# A nanobody against SH3 domain-binding glutamic acid-rich-like protein

The target is the metazoan SH3 domain-binding glutamic acid-rich-like protein: MPIKVYYTSTASSSKLEGNQRKIDMILTAKKIEFEKLDVASSEENKKKMRELMGDDKAVAPQIFNDDQYCGNFEKFEEANESDTLKEFLKLE

The starting nanobody, numbered sequentially along its chain: QVQLVESGGGLVQAGGSLRLSCAASGFTARILAFHWYRQAPGKEREWVAAIDYKTGTTHYADSVKGRFTISRDNAKNTVYLQMNSLKPEDTAVYYCNVLTYSPRTGYDQYWGQGTQVTVSA

Predicted complex (target, then binder):
């Protein structure tokens, strides 16, 4: 199942940009294949992310395994620091 | 404190129907969505359906579209999965999942214990 990272290409802060870059770098370093879905350039991507979460105000970044919600950046970072990233991504 | 209780599983012949229920209690955070997932022996857990708790908007995995219907009864904090035209490939343990939000803790997920669905050829 493919990992999907909903992200925004028009980040409103350097912290948001940094967090999104960290997700990309960690997944790449661990050789976990993933797809990036830009919510700034695609209303369809934004709508799907929000509908699957049931939150019409949700914002990027958000991490999914296919259509299964895994968590936000904070939960991703917690899982990586605890060496439980594969469980977080529902790959085990 | 938080509980999700699935029920309605069982054995059914191919082409038959079952209705699963998931009753939620003990939640203090805002419920955003209910999901159904399933896991067949030796396979990864896969997402099946979702319903937005507030609006009732529904989403389905392609493998179940047109056969399964997710619905809700917010007065009972209960979600249903109506499964029609069942196939042996639908055999799995079905899990209820609730996504919540609070300003203090952010997004959290809760899982039920699962209910077995077995579809015989």
């Amino acid at each position: 199942m493919p990992i999907k990272v909903y992200y925004t290409s028009t980040a409103s802060s350097s912290k948001l940009e940094g967090n999104q870059r960290k997700i990309d770098m960690i997944l790449t370093a661990k050789k976990i294949e993933f797809e990036k879905l830009d919510v700034a350039s695609s209303e369809e991507n934004k709508k799907k992310m929000r509908e699957l979460m049931g939150d019409d105000k949700a914002v990027a970044p958000q991490i999914f395994n296919d259509d299964q919600y895994c968590g936000n950046f904070e939960k991703f970072e917690e899982a990586n620091e605890s060496d439980t990233l594969k469980e977080f991504l529902k790959l085990e | 404190q938080v509980q999700l209780v699935e029920s309605g599983g069982g054995l059914v012949q191919a082409g038959g129907s079952l209705r699963l229920s998931c009753a939620a209690s003990g939640f203090t955070a805002r419920i955003l969505a209910f999901h159904w997932y399933r896991q067949a022996p030796g396979k990864e857990r896969e997402w099946v359906a979702a319903i937005d708790y507030k609006t009732g908007t529904t989403h389905y995995a392609d493998s179940v579209k047109g056969r399964f219907t997710i619905s809700r009864d917010n007065a009972k904090n209960t979600v249903y999965l109506q499964m029609n035209s069942l196939k042996p490939e639908d055999t799995a343990v079905y899990y209820c999942n609730v996504l919540t939000y609070s300003p203090r803790t952010g997004y959290d997920q809760y899982w039920g214990q699962g209910t077995q669905v077995t579809v015989s050829a």

All structures and binding effects described here are computed predictions, not measurements.

## CDR1 and the target's Gly54–Asp55 loop

The first variant combines Leu32Gln and His35Val in the nanobody's CDR1, and predicted affinity falls sharply. In the starting design, Leu32 rests against the target's loop residues Gly54 and Asp55, while His35 grazes target Leu52. No reliable bound structure emerges for the variant, so neither swap can be singled out.

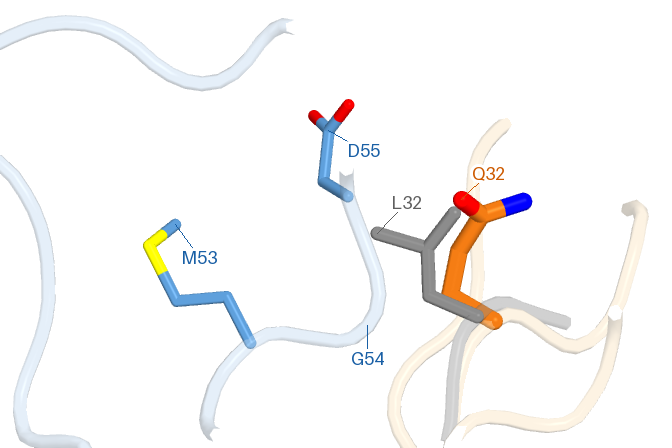
Leu32Gln near target Met53, Gly54 and Asp55, overlaid on the earlier pose, with the old side chain gray, the new one orange and the target blue. Dashes in these pictures mark polar contacts in a single prediction; the description keeps to bonds found in a majority of the models.

Leu32Ile with Ala33Phe is predicted to impair binding severely. Ala33 lies just within reach of target Leu52, Met53 and Gly54, so a phenyl ring may not fit, and isoleucine moves a branch closer to the CDR1 backbone. Crowding is only an inference, since the variant cannot be placed with confidence.

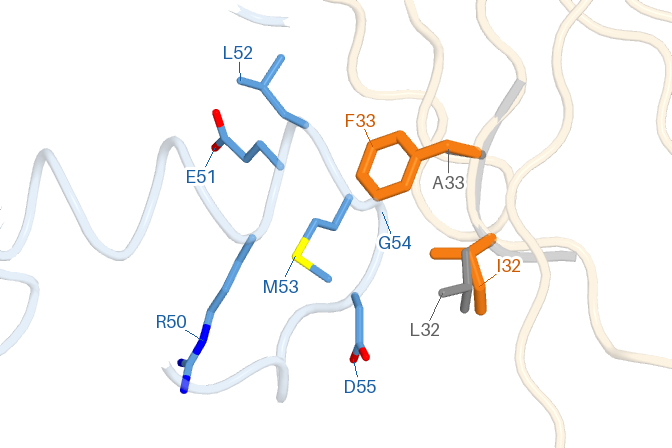
Leu32Ile and Ala33Phe, overlaid on the earlier pose beside target Arg50 through Asp55.

With Leu32Gly and Asp108Glu, predicted affinity rises. Gly32 gives up the leucine's packing and only brushes target Met53 and Gly54, and in CDR3, Glu108 lacks the aspartate's salt bridge to target Lys75. The gains lie elsewhere: binder Arg30 now hydrogen-bonds to the backbone of target Gly54 and pairs with Asp55, while binder His35 packs against target Leu52. Removing the leucine plausibly lets CDR1 settle into these contacts. Both swaps enter the working design.

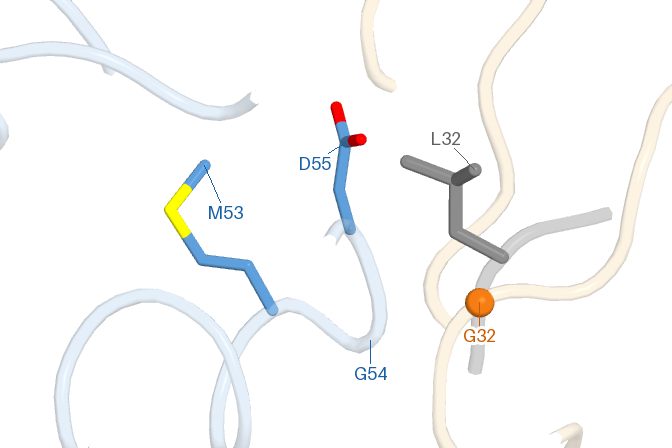
Leu32Gly beside target Met53, Gly54 and Asp55.

Ala33Tyr and the CDR2 swap Ala50Leu together have a strongly negative predicted effect. Both alanines lightly touch Leu52 in the target's helix, and Ala33 also borders target Glu51, Met53 and Gly54. Light contact need not mean spare room: the larger side chains may hold the surfaces apart, though there is no dependable model to show it.

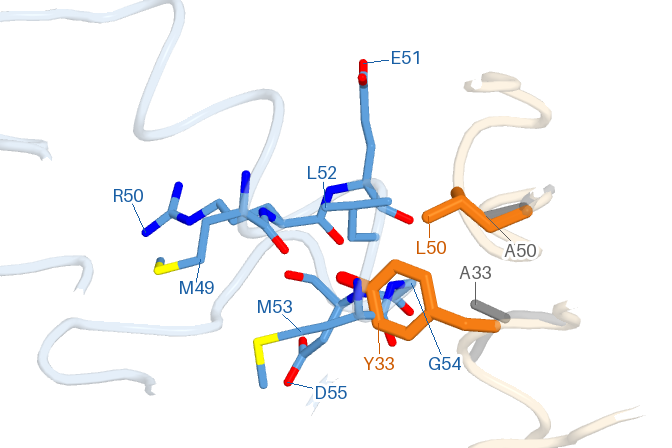
Ala33Tyr and Ala50Leu, superimposed on the earlier pose near target Met49 through Asp55.

Next come Arg30Glu and Gly32Asp, and predicted affinity falls steeply. The arginine that bonded to target Gly54 and Asp55 is gone, and CDR1 would now present two carboxylates to an acidic loop. Repulsion is a reasonable explanation, although the bound arrangement is uncertain.

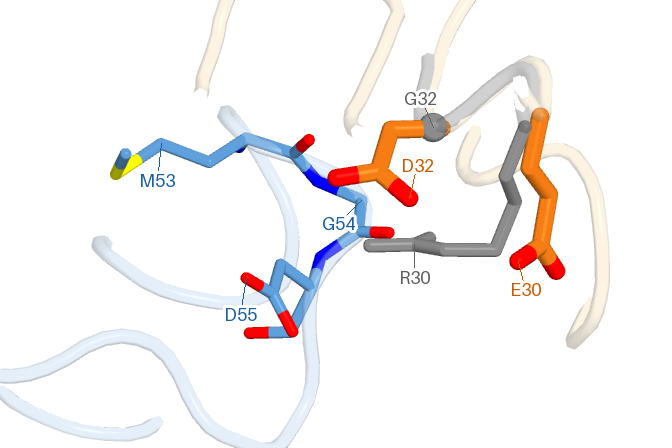
Arg30Glu and Gly32Asp, laid over the earlier pose at target Met53, Gly54 and Asp55.

Gly32Leu, paired with Asp52Asn in CDR2, is predicted to impair binding. Asn52 lies against target Gly54 as the aspartate did. The restored leucine again covers target Gly54 and Asp55, but binder Arg30 loses its bonds to them, and binder Tyr107 no longer packs against that aspartate. Gains by binder Glu108 at target Lys75, and by binder Gln109 at target Tyr69 and Cys70, do not compensate. This suggests that Leu32 and Arg30 compete for the same loop.

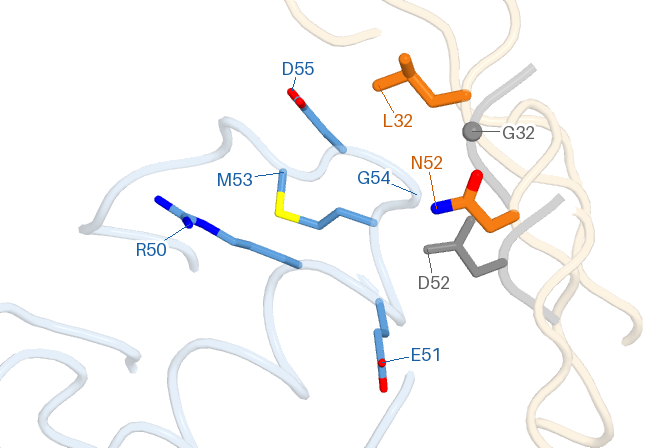
Gly32Leu and Asp52Asn with target Glu51, Met53, Gly54 and Asp55.

Gly32Asn with His35Tyr leaves predicted affinity about unchanged. Asn32 meets target Gly54, and Tyr35 keeps the histidine's hydrogen bond to the backbone of target Leu52, though not its packing. Binder Glu108 gains a salt bridge to target Lys75, while binder Tyr107 loses its packing against target Tyr69. The exchanges seem to cancel, and the working design keeps Gly32 and His35.

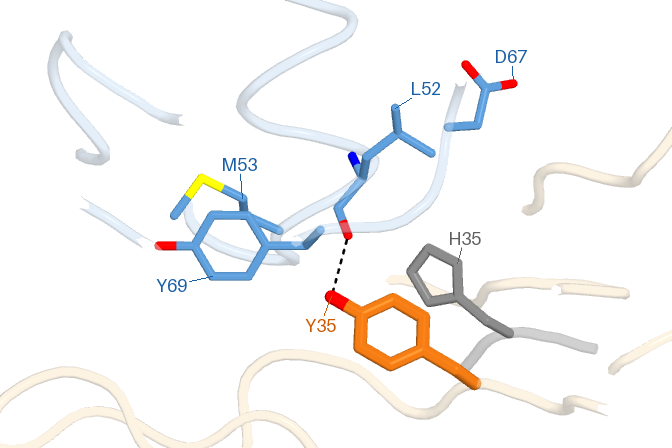
His35Tyr among target Leu52, Met53, Asp67 and Tyr69.

## The loops around target Met53 and Tyr69

For Leu99Thr and Tyr107Pro, both in CDR3, the predicted effect is strongly negative. Leu99 and Tyr107 share the largely hydrophobic patch formed by target Met53 and Tyr69, and Tyr107 also hydrogen-bonds to target Asp55. Threonine offers less nonpolar surface, while proline removes the phenol and constrains the backbone. Either could explain why no convincing complex is found.

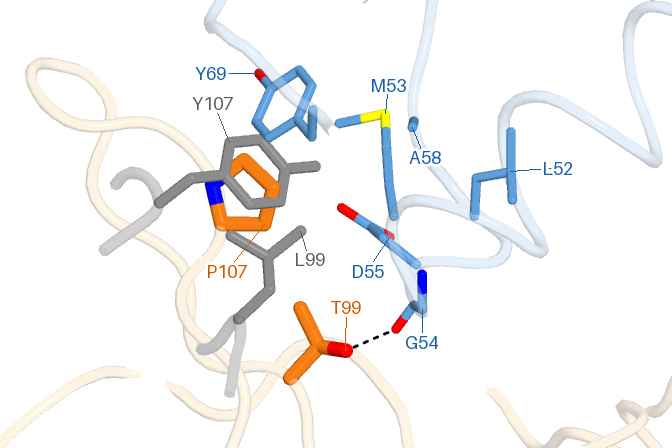
Leu99Thr and Tyr107Pro near target Met53, Asp55 and Tyr69.

Leu99Ile together with Arg104Ser is predicted to improve binding. Ile99 stays against target Tyr69 but no longer packs against Met53, and binder position 104 makes no lasting contact as either residue. Nearby, binder Glu108 pairs with target Lys75 and binder Gln109 settles against target Tyr69. A subtle reseating of CDR3 could be responsible, though the contacts do not reveal which swap drives it. Both are carried forward.

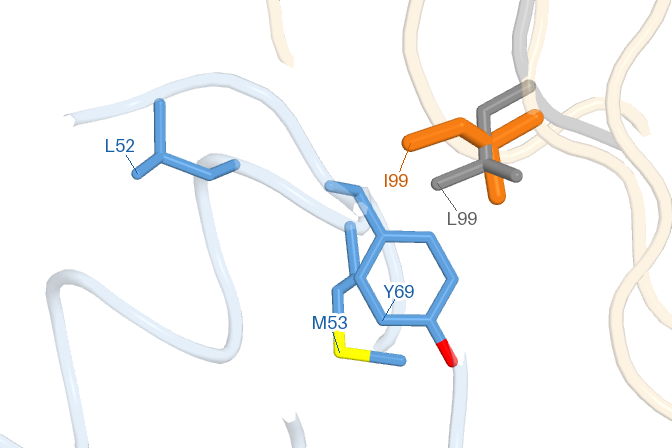
Leu99Ile beside target Leu52, Met53 and Tyr69.

Back in CDR1, Gly32Ser and Ala33Glu make predicted affinity fall far below that of the new working design. Ala33 by now sits against target Met53, where a long, charged side chain seems a poor fit, especially with target Glu51 and Asp55 nearby. Without a trustworthy pose, the serine's share is unknown.

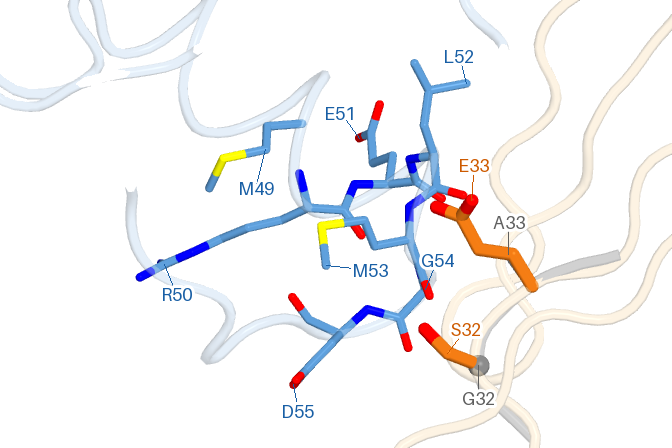
Gly32Ser and Ala33Glu, overlaid on the earlier pose along target Met49 through Asp55.

The variant carrying Asp52Tyr and Tyr107Arg is predicted to impair binding greatly. Binder Asp52 only skims target Arg50, Glu51 and Gly54, and tyrosine adds considerable bulk there. Arg107 could in principle pair with target Asp55, but may not reproduce the aromatic ring's fit against target Met53. The modelled complex is too uncertain to test either idea.

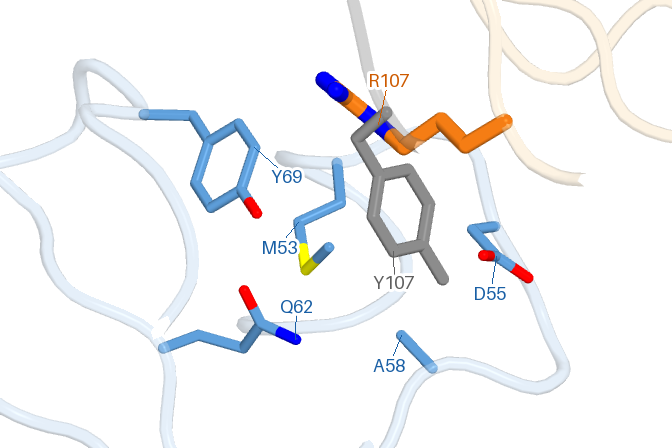
Tyr107Arg with target Met53, Asp55 and Tyr69.

When Ile99Val accompanies Tyr107Gly, predicted affinity falls a long way. Valine shortens the side chain that reaches target Tyr69, and glycine removes the one that covers target Met53 and bonds to Asp55. No binding mode is well defined, plausibly because CDR3 has lost contact surface and gained flexibility.

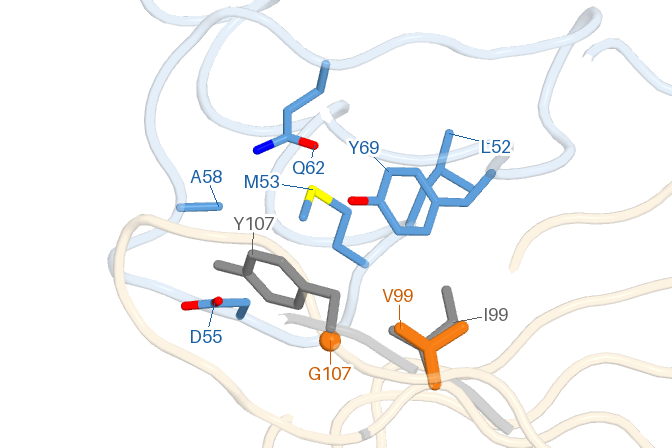
Ile99Val and Tyr107Gly near target Leu52, Met53, Asp55 and Tyr69.

Asp52Glu plus Tyr107Phe has a large negative predicted effect. Phenylalanine keeps the ring but lacks the hydroxyl, the likely hydrogen-bond donor to target Asp55. Glutamate extends a negative charge in the neighbourhood of target Glu51. Both swaps are chemically conservative, yet the pair yields no reliable pose, and their contributions cannot be separated.

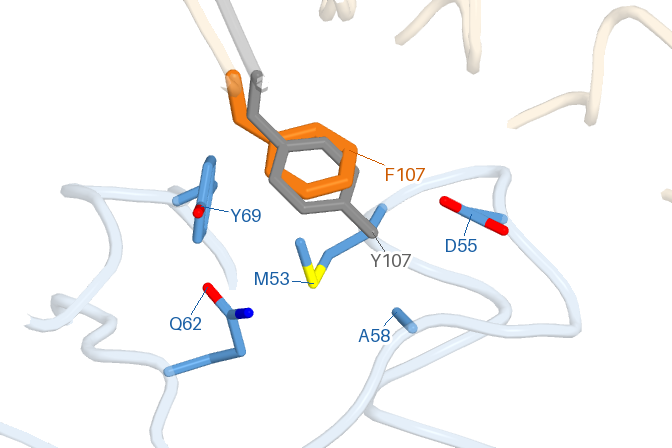
Tyr107Phe beside target Met53, Asp55 and Tyr69.

With Gly32Thr and Ala33Ser, predicted affinity falls markedly. Threonine puts a branched side chain where glycine just reached target Met53 and Gly54, and serine adds a hydroxyl to the methyl group resting on that methionine. The variant's placement is unresolved, but the result suggests that this stretch of CDR1 is sensitive even to modest additions.

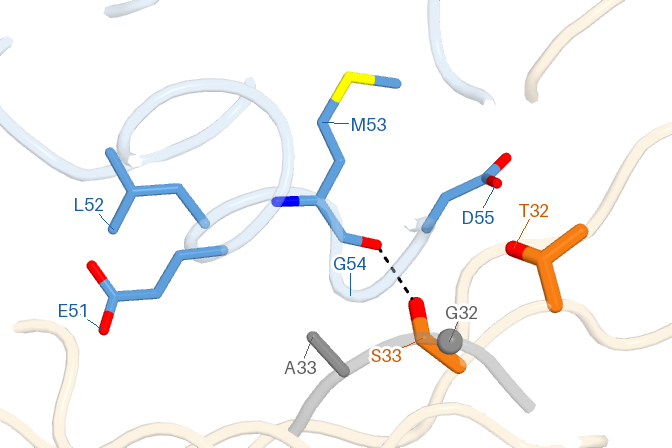
Gly32Thr and Ala33Ser along target Glu51 through Asp55.

## CDR2, the target's Glu51 helix and the neighbouring loops

Tyr53Phe and Thr57Ala, both in CDR2, have a positive predicted effect. Binder position 53 has no persistent target contact before or after, and Ala57 lies against target Glu51 as the threonine did. Elsewhere, binder Ala33 gains a backbone-to-backbone hydrogen bond with target Met53, and packing against target Glu51 passes from binder His59 to binder Asp52. Trimming CDR2 may allow a closer fit along the helix, though neither swap is tested alone. Both join the working design.

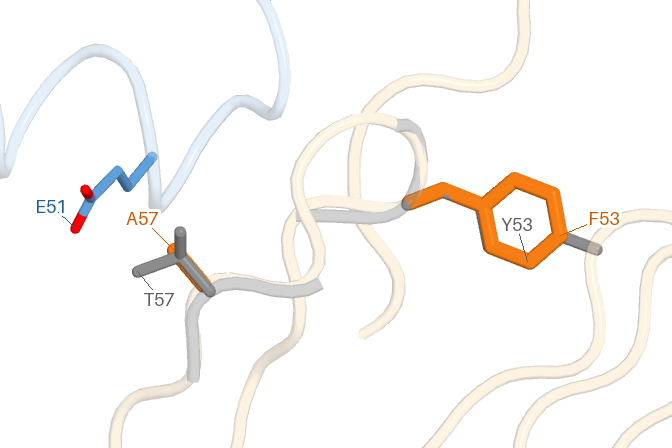
Tyr53Phe and Thr57Ala with target Glu51.

Combining Asp52Glu with Ile99Leu is predicted to impair binding severely. Glu52 still contacts target Glu51 and Gly54, but brings its carboxylate close to that of Glu51. Leu99 reaches both target Met53 and Tyr69, while binder Ala33 loses its hydrogen bond and packing with that methionine. Since leucine served in earlier working designs and both Glu52 variants fare badly, charge repulsion is the likelier cause.

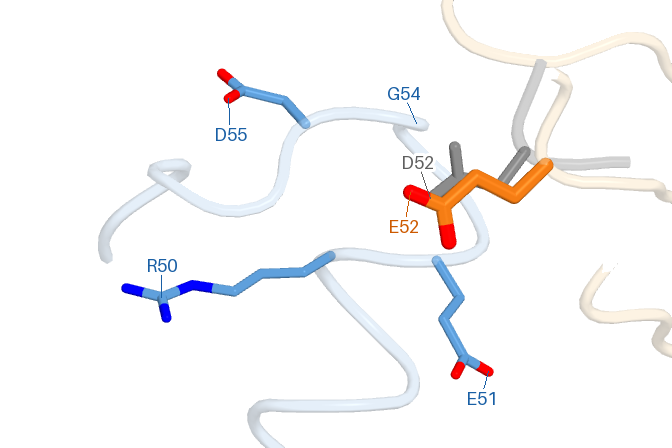
Asp52Glu near target Arg50, Glu51, Gly54 and Asp55.

Arg30His and Ile99Asn come next, and predicted affinity falls sharply. His30 makes no sustained contact, so the arginine's salt bridge to target Asp55 and its hydrogen bond to the Gly54 backbone both disappear. Polar Asn99 merely brushes target Leu52, Met53 and Tyr69, where isoleucine packed against the tyrosine. An electrostatic anchor and a hydrophobic one thus appear to be lost together.

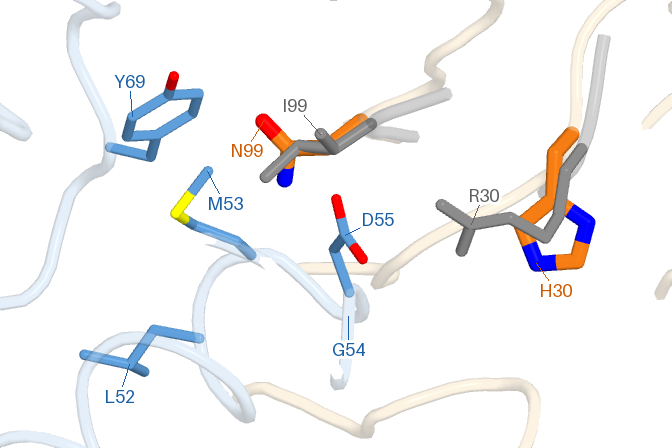
Arg30His and Ile99Asn with target Met53, Gly54, Asp55 and Tyr69.

For Gly32Asn with Ala57Val, the predicted effect is negative. Val57 keeps the contact with target Glu51, and Asn32 adds packing against target Gly54. However, binder Arg30 loses its hydrogen bond to that glycine, and binder Ala33 loses its bond and packing with target Met53. Asn32 was part of a neutral pair earlier, so either the valine is responsible or the asparagine is harder to accommodate in the present setting.

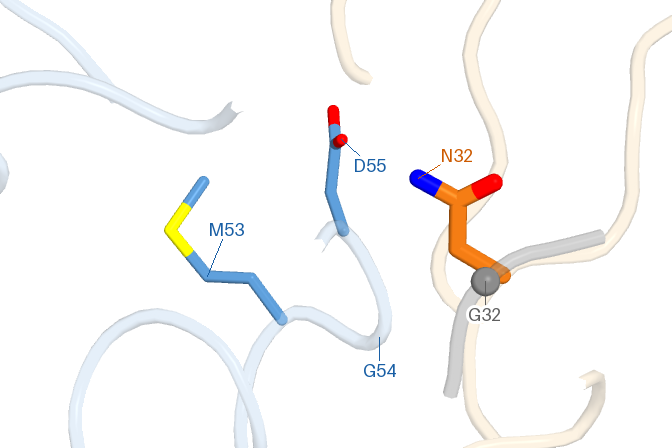
Gly32Asn beside target Met53, Gly54 and Asp55.

Gly32Leu with Tyr107Ile is predicted to impair binding heavily. Earlier models with Leu32 lacked binder Arg30's bonds to the target loop. Isoleucine, meanwhile, has neither the ring nor the hydroxyl with which Tyr107 engages target Met53, Asp55 and Tyr69. Both swaps may contribute, but no credible pose is available to confirm it.

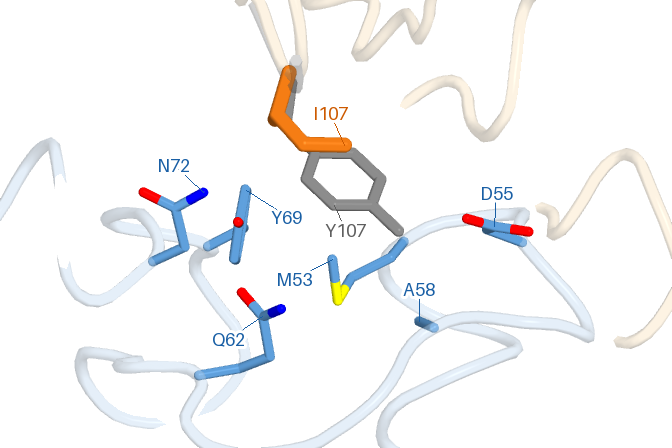
Tyr107Ile, superimposed on the earlier pose near target Met53, Asp55 and Tyr69.

## The interface as a whole

The best design carries Leu32Gly, Tyr53Phe, Thr57Ala, Leu99Ile, Arg104Ser and Asp108Glu. Its interface is modelled with confidence, and its predicted affinity is far above that of the starting nanobody.

Its sequence is: QVQLVESGGGLVQAGGSLRLSCAASGFTARIGAFHWYRQAPGKEREWVAAIDFKTGATHYADSVKGRFTISRDNAKNTVYLQMNSLKPEDTAVYYCNVITYSPSTGYEQYWGQGTQVTVSA

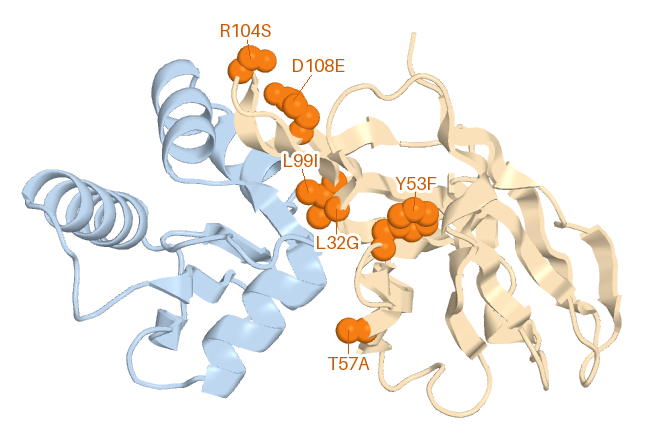
The whole final complex, with the target pale blue, the binder pale orange and side chains that differ from the start as orange spheres.

The predictions favor a binder that lies close along the target's helix and loop from Glu51 to Asp55. In CDR1, that means arginine at 30 for target Gly54 and Asp55, glycine at 32, and alanine at 33, whose backbone bonds to target Met53. Position 35 suits a hydrogen-bond donor to the backbone of target Leu52, either histidine or possibly tyrosine. In CDR2, the short Asp52 and Ala57 fit against target Glu51, to which binder His59 hydrogen-bonds.

Along the target's strand, the predictions favor aromatic and aliphatic packing: framework Tyr37 and Trp47 against target Gln68, and isoleucine or leucine at 99 against target Tyr69, whose backbone bonds to binder Gln109. Tyrosine at 107 spans target Met53, Asp55 and Tyr69, and an acidic residue at 108 meets target Lys75.

Because the swaps come in pairs, what to avoid is inferred rather than isolated. The predictions disfavor bulk or polarity at binder position 33, most side chains at 32, added negative charge in CDR1, glutamate at 52, polar residues at 99, and the loss of Arg30 or Tyr107.